A binder for this site on a SnoaL-like domain-containing protein had to meet two kinds of chemistry at once. A helix mixed charged glutamates and lysines with a tryptophan, while a nearby loop of prolines and glycines offered little for hydrogen bonding except its backbone. Everything said here about structures and binding comes from computational prediction, not from measurement.

The target sequence was: MTTQTQTMTTKEVADKLVGLCREGKFKEATESLYSDEIVSMEAGAPPGGSREAKGLKAVKEKGEWWEANHEVHSATVEGPLVAGSHFACTFKLDVTFKPQNRRFVMEEVAVYKVVDGKVVYEEFFYNM

The starting binder, a nanobody, was: EVQLVESGGGLVQAGGSLRLSCVASGIEFFFYWVAWYRQPPGNERDWVATIFFGTTFYADSVKGRFTVSRDNAKNTLYLQMNSLEPEDTATYYCWDFFFDIWGQGTLVTVSS

Co-folded model of the target and the binder:
Amino acid sequence: MTTQTQTMTTKEVADKLVGLCREGKFKEATESLYSDEIVSMEAGAPPGGSREAKGLKAVKEKGEWWEANHEVHSATVEGPLVAGSHFACTFKLDVTFKPQNRRFVMEEVAVYKVVDGKVVYEEFFYNM
Amino acid sequence: EVQLVESGGGLVQAGGSLRLSCVASGIEFFFYWVAWYRQPPGNERDWVATIFFGTTFYADSVKGRFTVSRDNAKNTLYLQMNSLEPEDTATYYCWDFFFDIWGQGTLVTVSS
């Protein structure tokens, strides 16, 4: 990408996000594609709170925790399915949760909204 | 196996302060989704405060008086309790969502 550029379309963002995730480059995806004003929704809420985390700092901390505590053995990402300013994909990750040395498969659907070439909203759907 | 151990409880006069600690042991551990609960004598366990990936939440009864913080280098979560009232008397527990484990508790007694 040059320093002078047009804004990426929703499809271009979706393709790049999915491509990076297939390579296990989740941190690069967050750093390159997410708005500072990102809203992230998990499938469950913490006690006394909501499913919502606001701002890039909170989302980066979540990602840093995840990467520090998981070893990714393989990743399958289906999609993207793009419509207007939104896209969806599925993640199927074969991981080890390091603190418990427990290997399992994570499966989830993710839905994203894109504004001005950046992801501004993400929501994850998975069984808890 | 990861264990959570609370400490820092004790007897304190109303208006006083205490800092509780919840230490993870067994392995290296980061406190990202952890809650403090308390169980007053003869009552059910009540939610007090939560830390969730850099965001904190507090029960109305403790807002402005209690603060959650963490020190990842020490595998420790803190609950700073200020302006204590006799109604804050309880056994305080930390709970980690990811491991679904509780500590054994630390008793706080606030005298009038």

Residues are numbered sequentially along each chain, not by an antibody convention. Every substitution was made in the binder, on the best design so far. At first this was the starting nanobody, which could not be placed on the target with confidence.

The first variant changed tryptophan 33 to tyrosine in CDR1 and phenylalanine 97 to leucine in CDR3. Neither original residue had contacts that could be assigned. The variant was predicted to bind about the same and was not kept. Making these two side chains smaller left the placement uncertain.

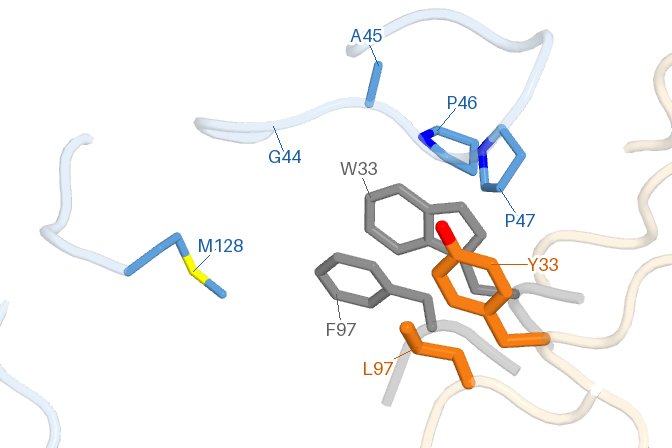
Tryptophan 33 to tyrosine and phenylalanine 97 to leucine near target Pro46 and Pro47, with old side chains gray, new ones orange and target residues blue. Only one of the repeated predictions is pictured each time, with dashes for its possible hydrogen bonds; a bond that most other predictions lack is treated as absent in the text.

The second variant changed phenylalanine 52 to asparagine and phenylalanine 53 to tyrosine, CDR2 neighbors that likewise had no known partners. The model expected binding to hold roughly level. The added polar groups produced no reliable binding geometry, and the starting design remained in place.

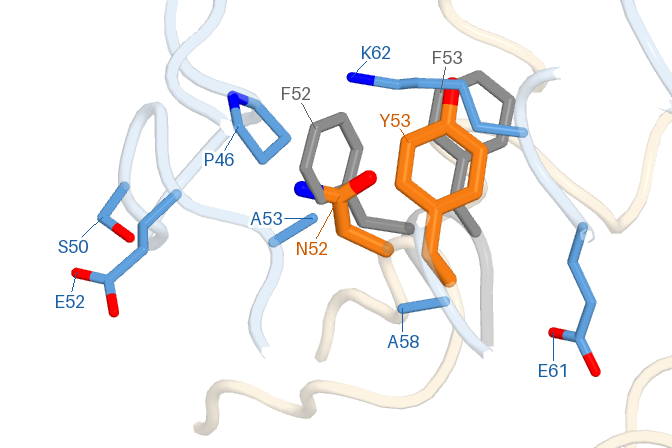
Phenylalanine 52 to asparagine and phenylalanine 53 to tyrosine, with target Pro46, Ala58, Glu61 and Lys62.

Tryptophan 33 to tyrosine was next paired with phenylalanine 98 to isoleucine in CDR3, again with no established contacts to lose. Predicted affinity went up, and this became the best design so far. In a now credible complex, Tyr33 and Ile98 both packed against the target's Trp65, and Tyr33 also hydrogen-bonded to it. Smaller side chains may have let both loops settle around the indole ring. Tyr33 had not helped alongside Leu97, so the credit could not go to it alone.

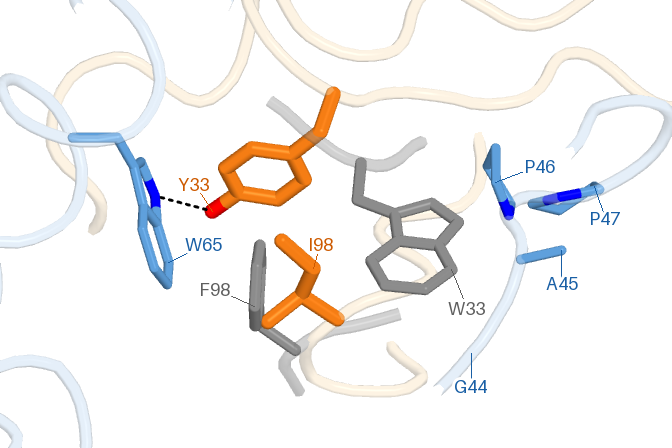
Tryptophan 33 to tyrosine and phenylalanine 98 to isoleucine, with target Pro46, Pro47 and Trp65.

The fourth variant changed phenylalanine 57 to tyrosine in CDR2 and phenylalanine 99 to valine in CDR3. The former had lain against the target's Gly48 and Gly49, the latter against its Trp65, Phe97 and Pro99. The pair made the binder stickier in the model and was carried forward. Tyr57 kept the glycine contacts, while Val99 touched target Phe97 and made a backbone hydrogen bond to target Gln100. The binder's Tyr32 now reached Trp65, although Tyr33 lost its hydrogen bond there. A less crowded CDR3 was one possible explanation.

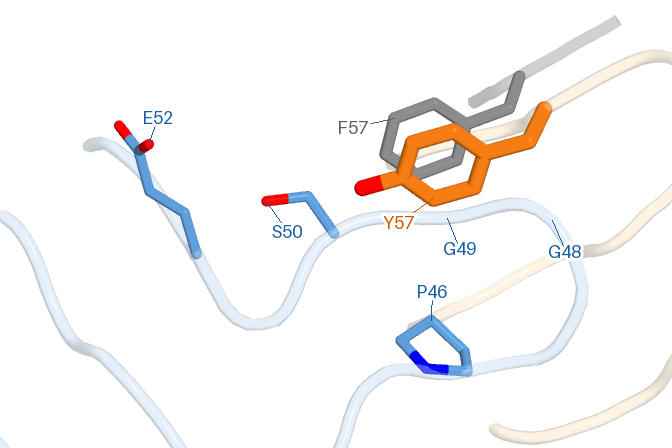
Phenylalanine 57 to tyrosine, with target Gly48, Gly49 and Ser50.

Phenylalanine 31 to tyrosine in CDR1 was then combined with phenylalanine 53 to leucine. Phe31 had no lasting contact, and Phe53 rested on the target's Lys62. Carrying these substitutions, the binder was greatly improved in predicted binding and became the best design so far. Tyr31 still had no steady partner, but Leu53 fitted against Ala58, Glu61 and Lys62 of the target helix. The binder's Phe52 gained packing on target Glu42, and Tyr57 a hydrogen bond to the backbone of target Ser50. Glutamate and lysine have nonpolar stems, and leucine may have nestled among them better than a rigid ring, though its effect was not isolated.

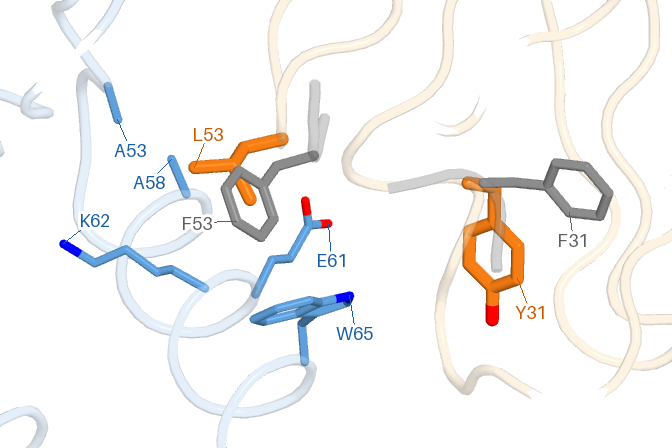
Phenylalanine 53 to leucine and phenylalanine 31 to tyrosine, with target Ala58, Glu61, Lys62 and Trp65.

The sixth variant changed phenylalanine 30 to lysine in CDR1 and phenylalanine 97 to tryptophan. Phe30 had no regular partner, whereas the binder's Phe97 packed on target Pro46 and Pro47. The prediction was for much looser binding, and the pair was dropped. Lys30 formed a salt bridge with target Glu64 and Trp97 still met both prolines, but the binder's Phe29 lost its hold on target Glu64, Trp65 and Ala68. An exposed ion pair competes with water and may have been poor compensation for that packing.

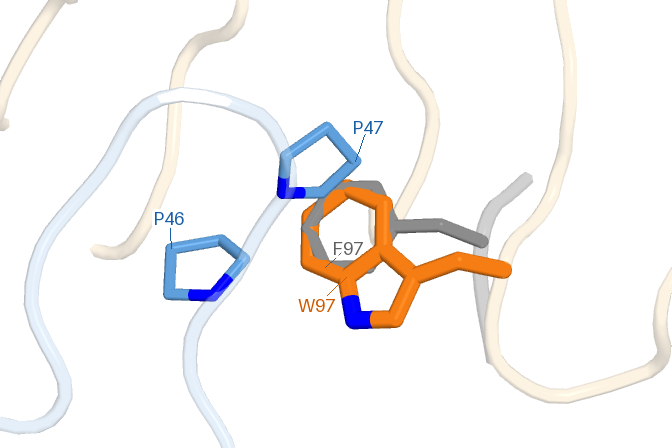
Phenylalanine 97 to tryptophan, with target Pro46 and Pro47.

Next came isoleucine 27 to valine in CDR1 and tyrosine 57 to arginine. Ile27 had touched the target's Pro99, and Tyr57 its Gly48, Gly49 and Ser50 backbone. The modelled interface bound essentially no differently, and the variant was not adopted. Val27 retained the proline contact, while Arg57 only grazed the loop. The binder's Phe52 left target Glu42, and Val99 regained a backbone hydrogen bond to target Gln100. The contacts of Tyr57 therefore appeared dispensable, or at least replaceable.

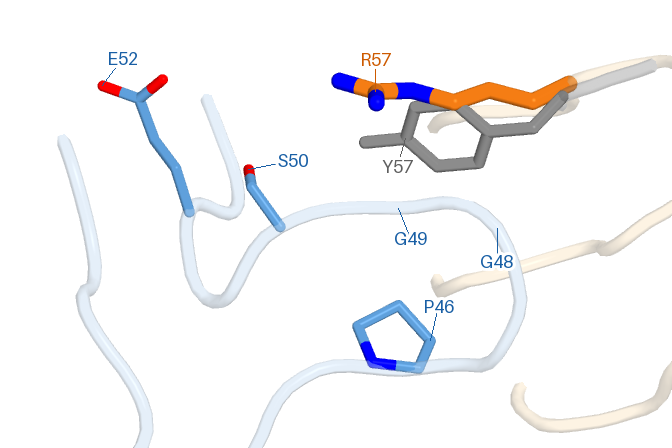
Tyrosine 57 to arginine, with target Gly48, Gly49 and Ser50.

The eighth variant joined threonine 55 to serine, at a CDR2 position without steady contact, to phenylalanine 97 to tryptophan, against the target's proline pair. The model expected binding to fall sharply, and neither was kept. Ser55 found no partner, and Trp97 stayed on the prolines. Despite some new contacts elsewhere, the binder's Tyr32 lost its hydrogen bond to target Glu64, and Thr50 and Phe52 lost packing on target Pro47 and Glu42, respectively. The larger ring may have disturbed its neighbors.

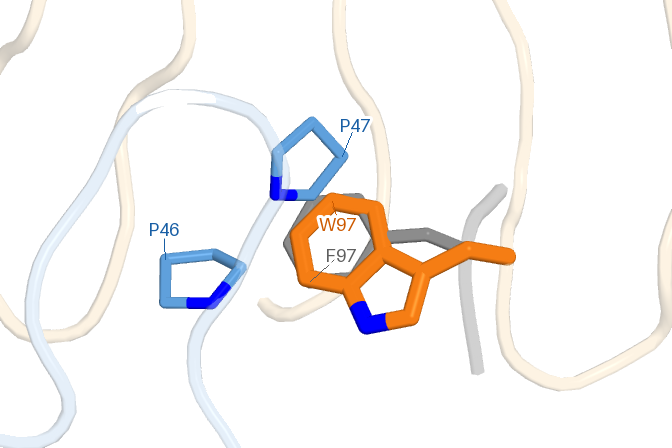
Phenylalanine 97 to tryptophan in the Ser55 variant, beside target Pro46 and Pro47.

Threonine 56 to lysine, also at a CDR2 position without steady contact, was likewise combined with phenylalanine 97 to tryptophan at the prolines. Computed affinity dropped steeply, and the variant was discarded. Lys56 engaged nothing consistently and Trp97 kept its partners, but the binder's Tyr32 again lost its bond to target Glu64, and Leu53 slipped off target Glu61. As the substitution shared by these losses, Trp97 was the likely cause, although it was never tested alone.

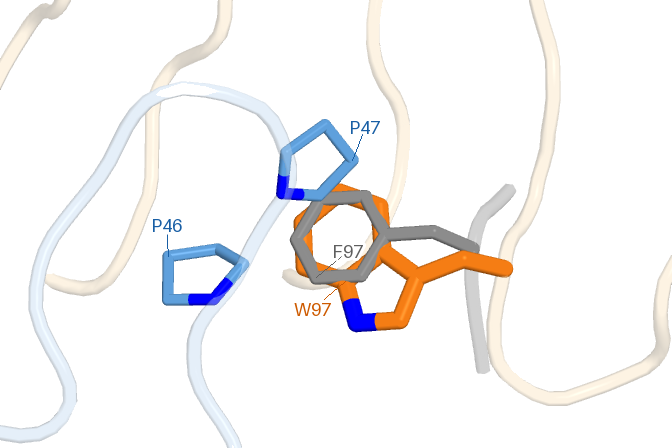
Phenylalanine 97 to tryptophan in the Lys56 variant, beside target Pro46 and Pro47.

The tenth variant changed isoleucine 27 to glutamine and leucine 53 to tyrosine. Ile27 had packed on target Pro99, and Leu53 on target Ala58, Glu61 and Lys62. The modelled binder became far less sticky, so both were rejected. Gln27 lost the proline. Tyr53 hydrogen-bonded to target Glu42 and touched Ala53, Ala58 and Lys62, while the binder's Phe52 and Tyr57 lost their respective links to target Glu42 and Ser50. Either polarity at 27 or the return of a ring at 53 could have been responsible.

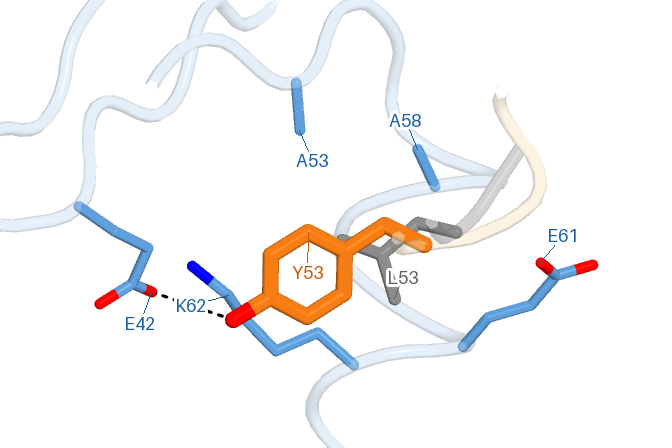
Leucine 53 to tyrosine, with target Glu42, Ala53, Ala58, Glu61 and Lys62.

Phenylalanine 52 to methionine was then tried with phenylalanine 97 to valine. Phe52 had covered target Glu42 and Pro46, and the binder's Phe97 both Pro46 and Pro47. Predicted binding was severely impaired, and the best design so far stood. Met52 reached only Pro46 and Val97 only Pro47. Aromatic faces stack well on proline rings, and these aliphatic replacements probably covered the loop less completely.

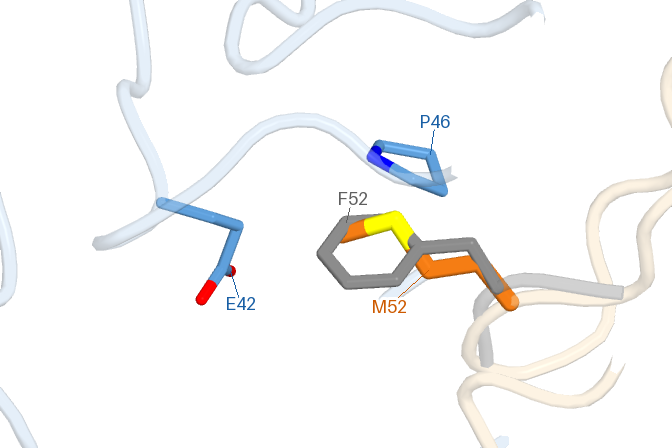
Phenylalanine 52 to methionine beside target Glu42 and Pro46, with the old binder laid onto the new pose.

The twelfth variant changed tyrosine 32 to phenylalanine and tyrosine 33 to leucine in CDR1. Tyr32 had packed on target Glu61 and hydrogen-bonded to Glu64, and Tyr33 had rested on target Trp65. The pair was expected to bind much less tightly and was set aside. Phe32 moved to target Lys62 and Trp65, Leu33 turned to the prolines, and the binder's Phe29 lost target Glu64 and Ala68. This rearrangement suggested that CDR1 no longer sat well along the helix.

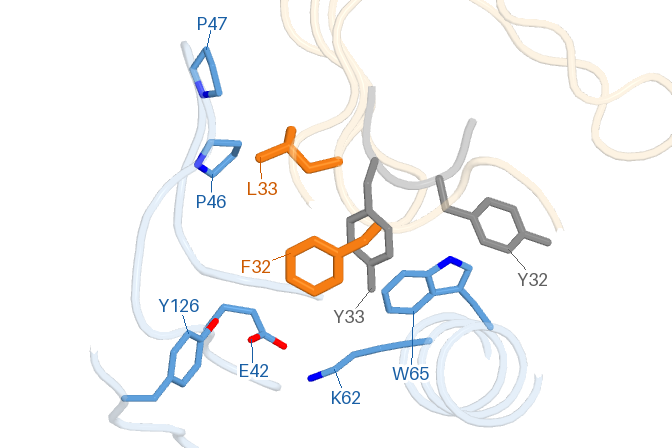
Tyrosine 32 to phenylalanine and tyrosine 33 to leucine near target Pro46, Pro47, Lys62 and Trp65, with the old binder laid onto the new pose.

Phenylalanine 29 to arginine in CDR1 followed, together with threonine 50 to leucine in CDR2. Phe29 had lain across target Glu64, Trp65 and Ala68, while Thr50 packed on target Pro47 and hydrogen-bonded to its backbone. The variant bound far worse in the model and was abandoned. It could no longer be positioned reliably, so no new contacts could be assigned. Putting a charge on a packing surface and removing a hydroxyl beside the loop were both plausible causes.

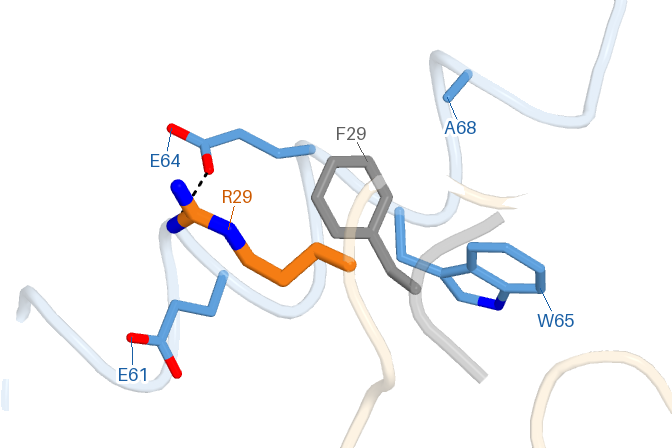
Phenylalanine 29 to arginine, with target Glu61, Glu64, Trp65 and Ala68.

The fourteenth variant combined tyrosine 32 to isoleucine with phenylalanine 97 to tryptophan. The old residues had met target Glu61 and Glu64, and the proline pair, respectively. The model expected binding to fall, and the variant was not kept. Ile32 packed on target Glu61 and Trp65 without a hydrogen bond. Trp97 remained on the prolines, but the binder's Thr50 lost its packing on Pro47, again consistent with crowding. The contacts did not explain why this loss was milder than the others involving Trp97.

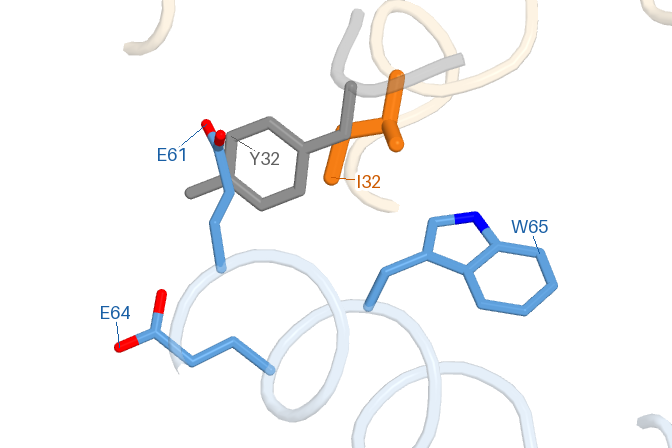
Tyrosine 32 to isoleucine, with target Glu61, Glu64 and Trp65.

Glutamate 28 to asparagine in CDR1 was paired with tyrosine 32 to serine. Glu28 had touched target Ala68 and made a backbone hydrogen bond to Asn69, and Tyr32 had engaged target Glu61 and Glu64. Predicted affinity stayed about flat, so the best design so far was retained. Asn28 preserved both contacts and added a hydrogen bond to the Ala68 backbone, while Ser32 hydrogen-bonded to Glu61. Position 32 apparently did not need a ring, perhaps because a small hydroxyl could still reach a glutamate.

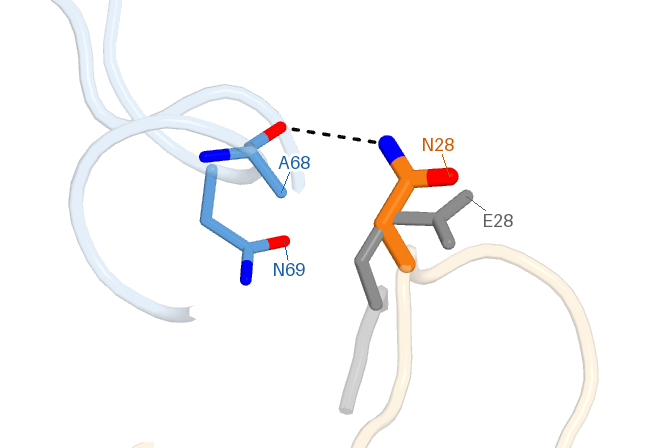
Glutamate 28 to asparagine, with target Ala68 and Asn69.

The sixteenth variant changed tyrosine 33 to phenylalanine and leucine 53 to lysine. Tyr33 had packed on target Trp65, and Leu53 on target Ala58, Glu61 and Lys62. The modelled binder was much less sticky, and the pair was dropped. Lys53 formed a salt bridge with target Glu42, and the whole binder shifted. Phe33 had no steady contact, and the binder's Val2 and Glu28 lost their partners. The new charge may have drawn the binder out of its seat.

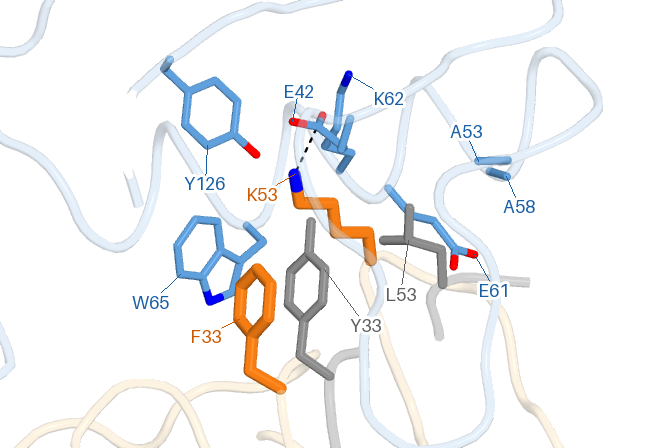
Leucine 53 to lysine and tyrosine 33 to phenylalanine, with target Glu42, Ala58, Glu61, Lys62 and Trp65.

Phenylalanine 29 to valine was also tried with tyrosine 33 to phenylalanine. Both old residues had touched target Trp65, with Phe29 reaching Glu64 and Ala68 as well. Predicted binding was practically unchanged, and the variant was not adopted. Val29 kept Glu64 and Trp65, and Phe33 stayed on Trp65. The hydroxyl at 33 thus seemed unnecessary, which pointed to Lys53 as the main liability in the preceding variant.

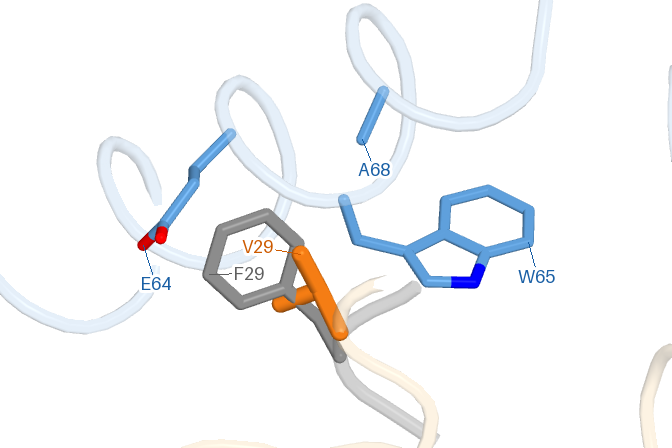
Phenylalanine 29 to valine, with target Glu64, Trp65 and Ala68.

The best design overall was the fifth variant, carrying Tyr31, Tyr33, Leu53, Tyr57, Ile98 and Val99. It had a confidently modelled interface and was predicted to bind far better than the starting nanobody.

Its sequence was: EVQLVESGGGLVQAGGSLRLSCVASGIEFFYYYVAWYRQPPGNERDWVATIFLGTTYYADSVKGRFTVSRDNAKNTLYLQMNSLEPEDTATYYCWDFIVDIWGQGTLVTVSS

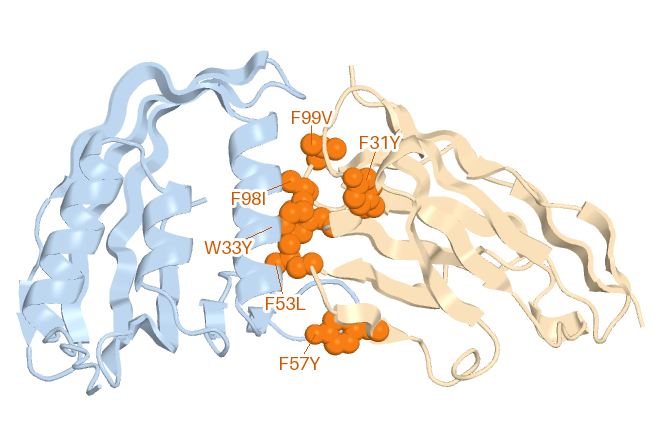
The final complex, with the target pale blue, the binder pale orange and the side chains that differ from the start shown as orange spheres.

The predictions favored close, largely nonpolar packing on the target's helix and proline loop, though paired substitutions left individual contributions uncertain. Around target Trp65, they favored a hydrophobic residue at binder position 29, tyrosine or phenylalanine at 33, and isoleucine at 98. Leucine at 53 suited target Ala58, Glu61 and Lys62, while tyrosine or serine at 32 offered a hydroxyl to the helix glutamates. At target Pro46 and Pro47, the preferred arrangement was phenylalanine at binder positions 52 and 97 and threonine at 50, supported by Ala35, Trp47 and Trp95. At the edges, isoleucine or valine at 27 met target Pro99, Val99 met target Phe97, and the framework's Arg70 paired with target Glu61, while positions 28 and 57 tolerated change.

The predictions argued against enlarging or shrinking the side chain at 97, placing a ring or a charge at 53, and making the packing residues at 27 and 29 polar. Despite the many charges on this site, new salt bridges did not make up for lost packing.